# Reshaping a nanobody against a RelE/ParE family toxin

The target was a type II toxin-antitoxin system RelE/ParE family toxin from Bacteroidota.

Target sequence: MADYAFLFVPIAANEYEEAFRWYEEKSVIAADGFIVAVQEAVNAVCTHPERYRNTYKNLRELTLKKYPFNLIYYIDELNKLIIIVSIYHHKRNPRRKYTKKR

Starting nanobody, numbered sequentially along the chain: QVKLEESGGGSVQTGGSLRLTCAASGRTRSIFAMGWFRQAPGKEREFVSGISWPGGSTGYADSVKGRFTISRDNAKNTVDLQMNSLKPEDTAIYYCAAKRSPNGLWPPESFDYWGQGTQVTVSS

In silico complex, binder last:
């Protein structure tokens, strides 16, 4: 069992939906795999919140298995929550994942 | 496609207990969360309880907290709702629902798949 719950901020939920729909247009198998990869990543960070690389202030990130996305999150220790702030595609402009209206 | 099938509904007196089960079949690997909603005659469908696949996080409507417990069995792809200390206002059709998206909230419009419902009747 994971010790932490999770929340996707609205932007992260939208990024997930966009990626899912993109894969779904290409292949149902690829879309299902993407969902599973995200679920495995969320479970991993909920179970081991501090295992993954701290890359910017309190933000950490984990690469999805077999998909070119990173899960970007921070830990709300007071509430025992993993706050997922982005599902970030590797080929997007890296400067955007930490700046502007995230 | 995901198919959801509810069971365990019925009639009980105030203070009694019932256990609902929802079995998921089909493309169940893509389920992100499952939950229970209910609808009484003349009322809107309302969220009762939900459980996420990653982390096993649970949610409850205020009206059922402390009385209802949601649980899941990953191996069987089932979700149970244990309903204790039942009241007449719990009388409703209970619907199982599942979603593929982690969009954060339990609104009924965020759920992709729905069961046909099972009646729960709590008499005085």
């Amino acid at each position: 069992m994971a010790d932490y719950a999770f929340l996707f901020v609205p932007i992260a939920a939208n990024e997930y939906e966009e990626a899912f729909r993109w894969y779904e247009e290409k292949s149902v198998i690829a879309a299902d795999g993407f969902i599973v990869a995200v679920q495995e990543a969320v479970n991993a960070v909920c179970t081991h919140p501090e295992r993954y690389r701290n890359t910017y202030k309190n933000l950490r990130e984990l690469t999805l298995k077999k998909y070119p996305f990173n899960l970007i999150y921070y830990i709300d220790e007071l509430n025992k929550l993993i706050i997922i702030v982005s599902i970030y595609h590797h080929k997007r402009n890296p400067r955007r994942k930490y700046t502007k209206k995230r | 496609q995901v198919k959801l099938e509810e069971s365990g509904g019925g009639s009980v007196q105030t203070g009694g207990s019932l256990r609902l089960t929802c079995a998921a079949s089909g493309r169940t690997r893509s389920i992100f969360a499952m939950g229970w909603f209910r609808q009484a005659p003349g009322k809107e469908r309302e969220f009762v309880s939900g459980i996420s696949w990653p982390g096993g996080s649970t949610g409850y409507a205020d009206s059922v907290k402390g009385r209802f417990t949601i649980s899941r069995d990953n191996a069987k792809n089932t979700v149970d709702l244990q309903m204790n200390s039942l009241k007449p206002e719990d009388t409703a059709i209970y619907y199982c629902a599942a979603k593929r998206s982690p969009n954060g909230l339990w609104p009924p419009e965020s759920f992709d798949y729905w069961g046909q419902g099972t009646q729960v009747t709590v008499s005085s």

Every structure and outcome here reflects a computed view of the interface, not a laboratory measurement.

## The CDR2 tip and the outskirts of CDR3

In round 1, grafting P54I onto the starting design loosened its predicted grip on the target. The binder's P54, in CDR2, had nestled against target F6, Q39, V42 and N43. The isoleucine variant could not be placed reliably, suggesting that proline's compact ring suited this surface or held the loop in shape.

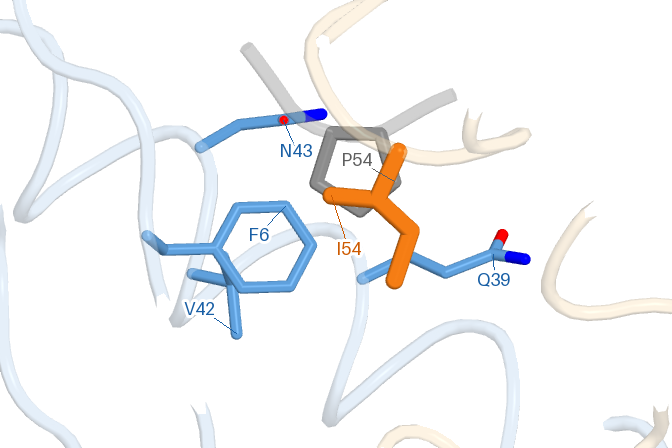
P54I, with the old side chain in gray, the new one in orange and target F6, Q39, V42 and N43 in blue. Throughout, dashed lines are the polar contacts of just the one model drawn; the text counts only contacts that most of the models share.

With P108A included in round 2, the binder was expected to track the running best closely. Neither side chain at this CDR3 position touched the target consistently. A hydrogen bond from the binder's G55 backbone to target N43 disappeared at no evident cost, and the starting design stayed.

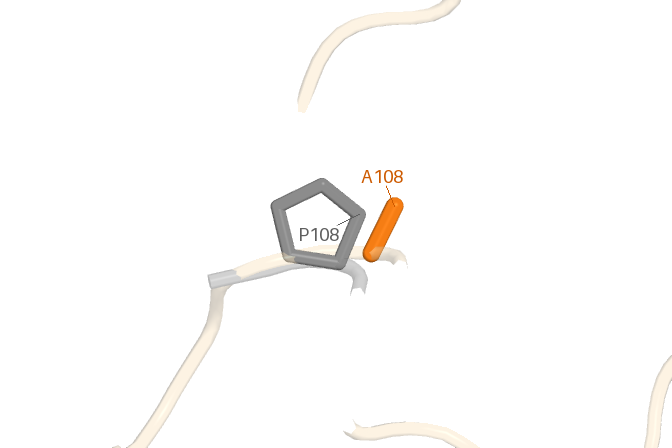
P108A, with no target residue near enough to draw.

## CDR1 and CDR3 along the target's helices

For the R29N/F32K variant in round 3, predicted affinity declined steeply. In CDR1, R29 had only grazed target D32, V36 and Q39, while F32 had sat among target F6, F8, Y16, V38 and Q39. No convincing complex emerged. A charged lysine in that largely hydrophobic pocket was the likelier culprit, though the replacements were not separated.

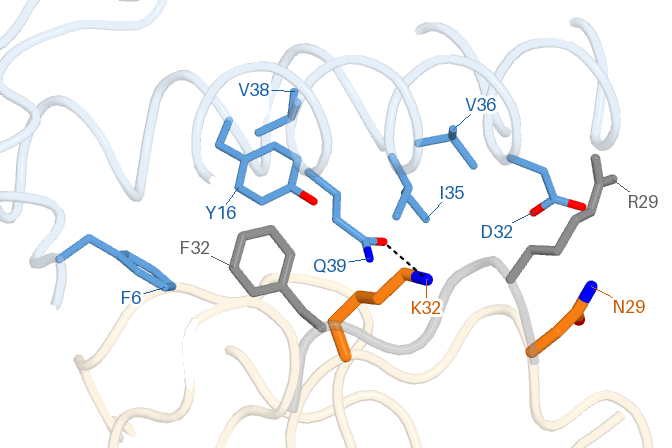
R29N/F32K, with target residues including F6, Y16, D32 and Q39.

Engineered into the running best in round 4, R27Y/R100N greatly loosened modelled binding. The binder's R27 had formed a salt bridge with target D32. Its R100 had paired with target E24, leaned on F20 and hydrogen-bonded through its backbone to Y16. The variant's placement was uncertain, plausibly because neutral side chains could not complement those acidic residues.

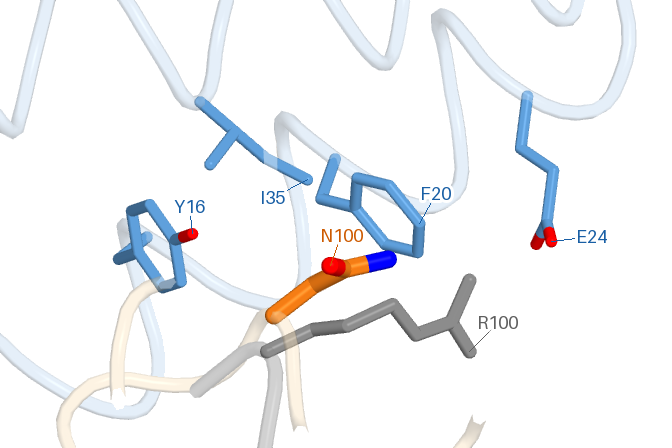
R100N, with target Y16, F20, E24 and I35.

## CDR2 at the target's strand, and the flank of CDR1

Carrying S57N/L105G in round 5, the modelled complex appeared more stable than the running best. The binder's S57 had rested on target A5; asparagine also reached F6 and hydrogen-bonded to its backbone. The backbones of binder G56 and target Y4 paired too, while the binder's R100 left target F20 and its S101 lost a hydrogen bond to E17. Position 105 made no lasting contact, so the longer amide at 57 was a plausible, unproven source of the gain. Both replacements were carried forward.

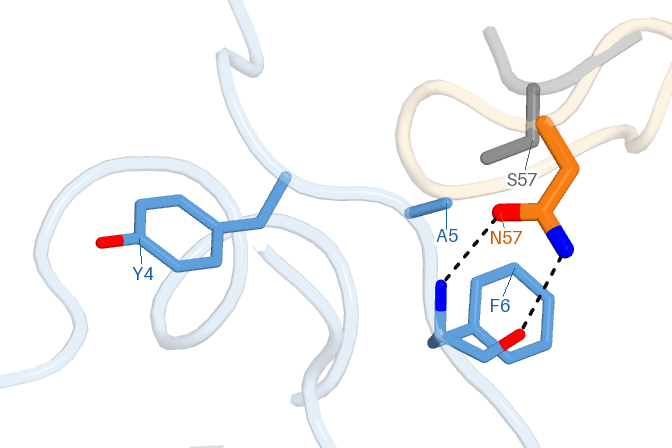
S57N, with target Y4, A5 and F6.

Grafting R29V onto this new running best in round 6 sharply loosened its predicted grip. Arginine had been lying against target D32 and V36, whereas the short, branched valine found no stable partner. The binder shifted: its R27, S30 and I31 picked up new contacts, but I31 lost its backbone hydrogen bond to target Q39, and F32 came away from target F6 and Y16.

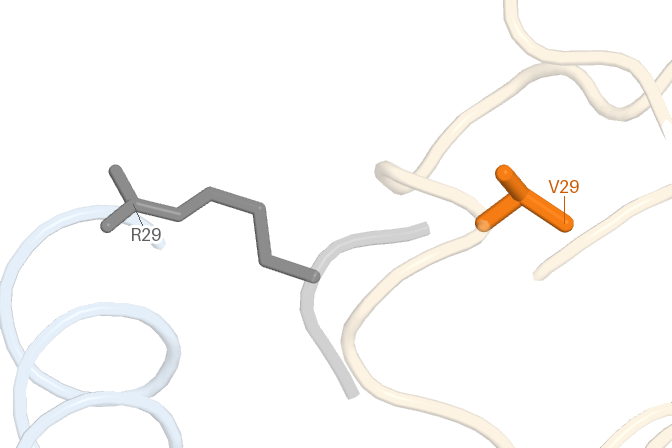
R29V, with the old binder overlaid on the new pose and no target residue near enough to draw.

With G55S/N57S included in round 7, the binder was expected to fall far short of the running best. Its S55 settled against target F6 and C46 but lacked glycine's backbone hydrogen bond to N43. Serine at 57 only brushed target Y4 and A5, and the bonds to the F6 and Y4 backbones vanished. The added packing apparently could not repay those losses.

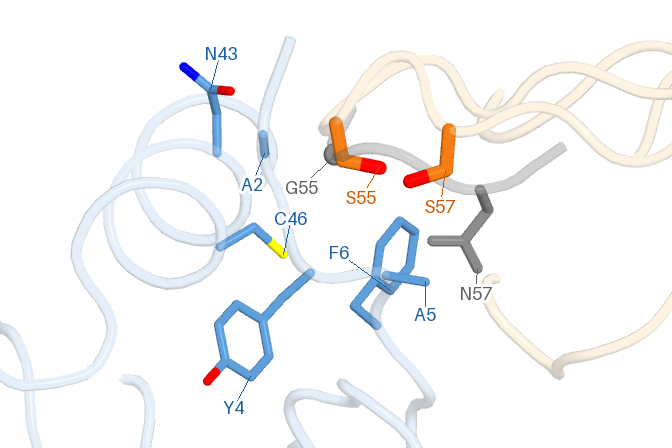
G55S/N57S, with target residues including Y4, F6, N43 and C46.

For the G55A/S110G variant in round 8, predicted affinity improved. The binder's A55 met target F6 and C46 while keeping its backbone hydrogen bond to N43. Binder R100 regained target F20, although G56 let go of target Y4. Position 110 had no persistent contact, which pointed to alanine's methyl group filling a small nonpolar space, though it was never tested alone. This pair joined the running best.

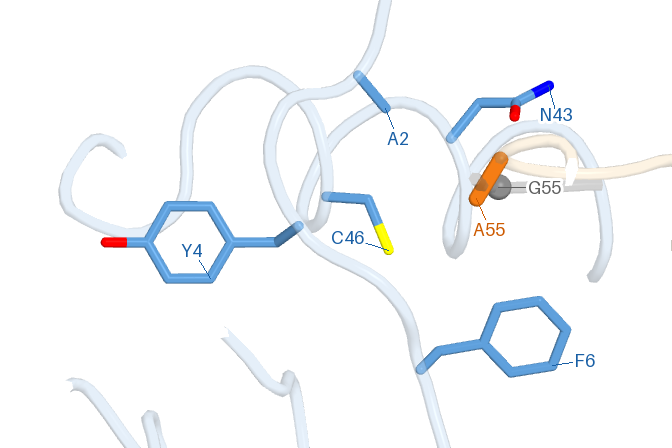
G55A, with target A2, Y4, F6, N43 and C46.

## CDR1 and the target's aromatic residues

Engineered into the running best in round 9, F32Y severely weakened predicted binding. Phenylalanine had fitted against target F6, F8, Y16 and Q39, but tyrosine gave no dependable arrangement. The only addition was a hydroxyl, so the pocket probably lacked the room or a hydrogen-bonding partner for it.

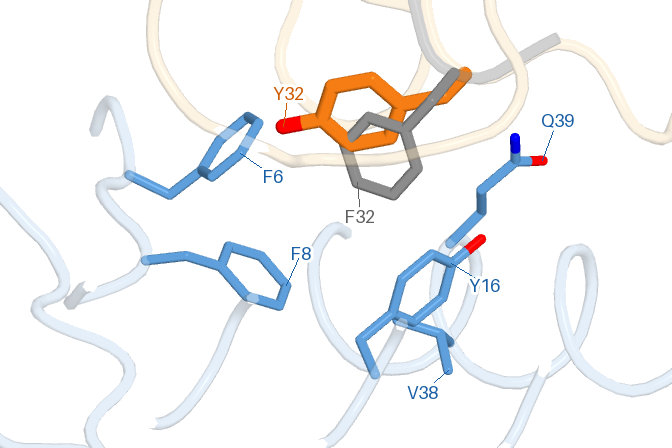
F32Y, with target F6, F8, Y16, V38 and Q39.

Carrying S30L in round 10, the computed complex appeared more stable than the running best. Serine had skimmed target D32 and I35, while leucine lay against F20, a natural partner for a hydrophobic side chain. The binder's R100 exchanged its backbone hydrogen bond to target Y16 for a salt bridge with E17, and its R29 and P102 gained packing against target D32 and A13, respectively. S30L was kept.

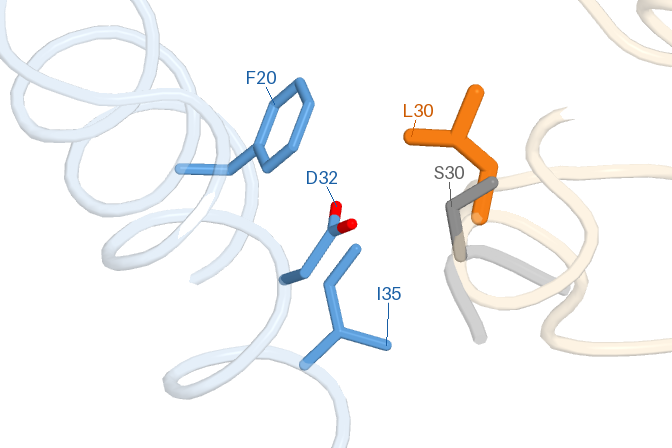
S30L, with target F20, D32 and I35.

Grafting F32R/N57Y onto the running best in round 11 drastically loosened its predicted grip. One replacement put a charge where the binder's F32 had met the aromatic pocket, and the other removed the asparagine that bonded to the backbone of target F6. Either could explain why no reliable binding mode was found.

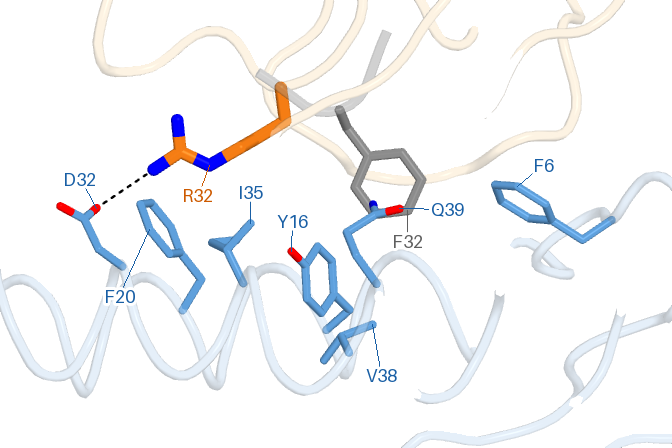
F32R, with target residues including F6, Y16, F20 and Q39.

With R29K/N103D included in round 12, the binder was expected to match the running best, which stayed in place. Lysine, long and positive like arginine, preserved the packing against target D32 and V36. Binder position 103 remained peripheral, with aspartate lightly touching target F8 as well as A13.

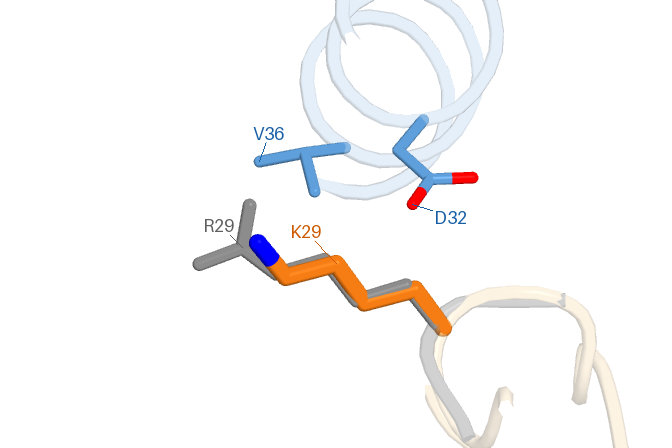
R29K, with target D32 and V36.

For the R29V variant in round 13, now alongside L30, A55 and G110, predicted affinity declined. Valine touched target D32 and I35 rather than D32 and V36, and the binder's A55 lost its backbone hydrogen bond to target N43. The penalty was milder than in round 6, but again suggested that length or positive charge mattered here.

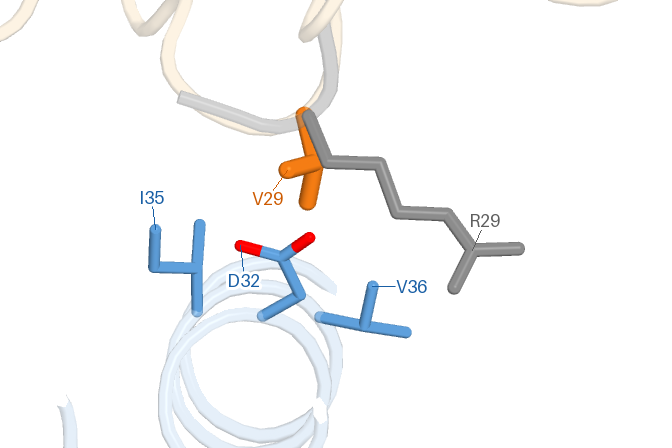
R29V, with target D32, I35 and V36.

Engineered into the running best in round 14, F32Y/N103R greatly loosened modelled binding. The binder moved, with R103 reaching target F20 and Y32 left with only a glancing contact to Y16. Binder I31, S52 and R100 lost their respective links to target Q39, F6 and E17. Given round 9, tyrosine alone may have been enough to do the damage.

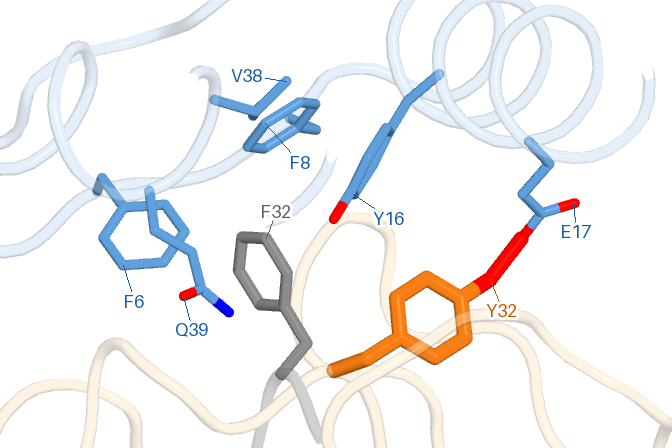
F32Y, with target residues including F6, F8, Y16 and E17.

## Loop backbones and the charged rim

Carrying L30P/I31L in round 15, the modelled complex appeared far less stable than the running best. Proline traded target F20 for D32, I35 and V36, while the binder's L31 retained the backbone hydrogen bond to Q39. Binder R29 gained a salt bridge to target D32 and R100 a backbone bond to Y16, but R27 lost target E24 and P102 lost A13. These mixed exchanges did not readily explain so large a drop.

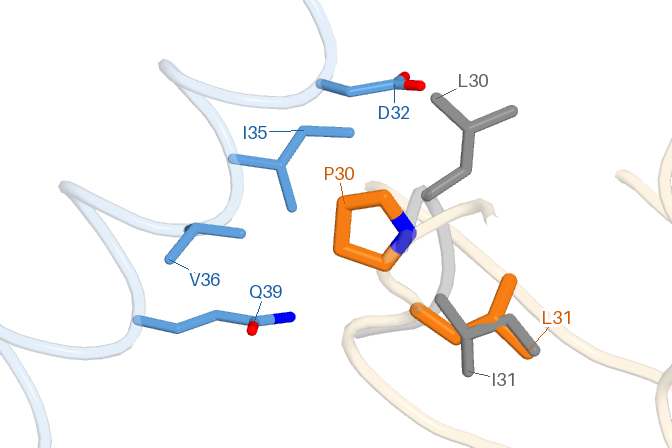
L30P/I31L, with the old binder overlaid on the new pose beside target D32, I35, V36 and Q39.

Grafting P54Y/N57P onto the running best in round 16 sharply loosened its predicted grip. Tyrosine hydrogen-bonded to target Q39 but gave up F6 and V42, and proline, which has no hydrogen-bond donor, lost the bond to the F6 backbone. The binder's I31 and F32 also parted from target Q39, and F32 from Y16, perhaps because the bulky tyrosine crowded CDR1.

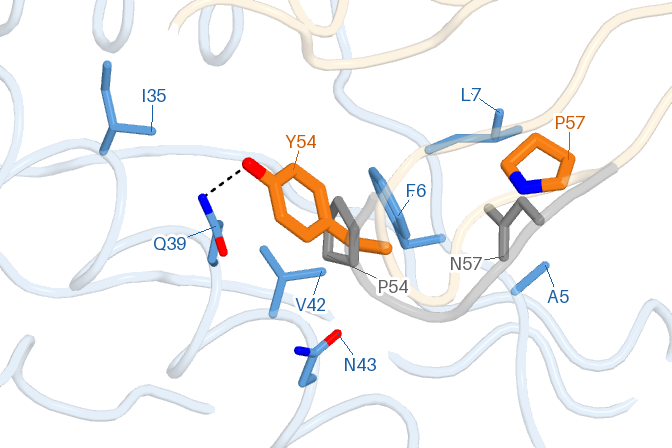
P54Y/N57P, with target residues including A5, F6, Q39 and V42.

With R27Q/R100S included in round 17, the binder was expected to underperform the running best by a wide margin. Its R27 had bridged to target E24 and D32 and rested on V28, while R100 had paired with target E17 despite the nearby positive R21. As in round 4, removing both charges left no trustworthy placement.

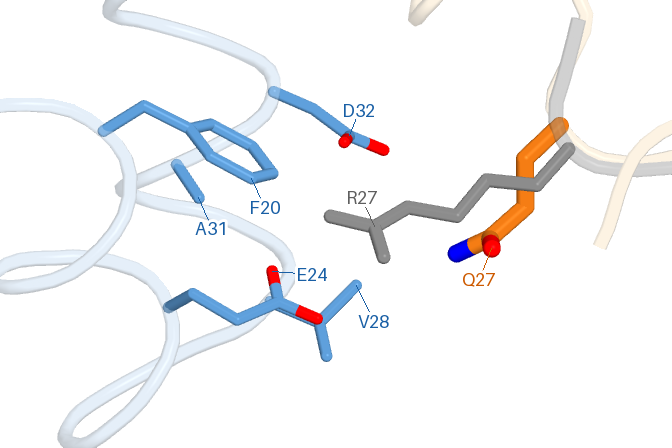
R27Q, with the variant overlaid on the earlier design's pose beside target F20, E24, V28, A31 and D32.

## The whole interface

The overall best came from round 10. It carried S30L/G55A/S57N/L105G/S110G, had a confidently modelled interface and was predicted to bind far better than the start.

Final sequence: QVKLEESGGGSVQTGGSLRLTCAASGRTRLIFAMGWFRQAPGKEREFVSGISWPAGNTGYADSVKGRFTISRDNAKNTVDLQMNSLKPEDTAIYYCAAKRSPNGGWPPEGFDYWGQGTQVTVSS

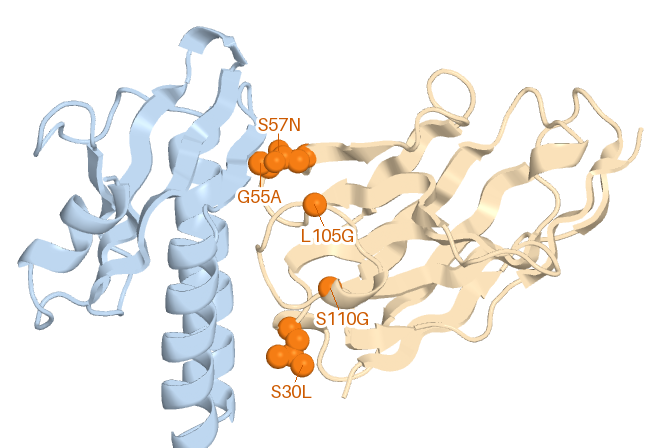
The final complex, with the target in pale blue, the binder in pale orange and side chains that differ from the start as orange spheres.

The predictions favored a hydrophobic center, with binder F32 in the pocket formed by target F6, F8 and Y16, leucine at 30 against target F20, and the untested P102 alongside. In CDR2, they favored proline at 54 and, on the evidence of paired replacements, a small alanine at 55 and an asparagine at 57 that reached the target's backbone.

At the rim, they favored keeping the arginine pair at binder positions 27 and 100 opposite target E17, E24 and D32, with a long, positive arginine or lysine at 29. The things to avoid were a hydroxyl or charge at binder position 32, valine at 29, bulkier side chains at 54 and, less certainly, new prolines at 30 or 57.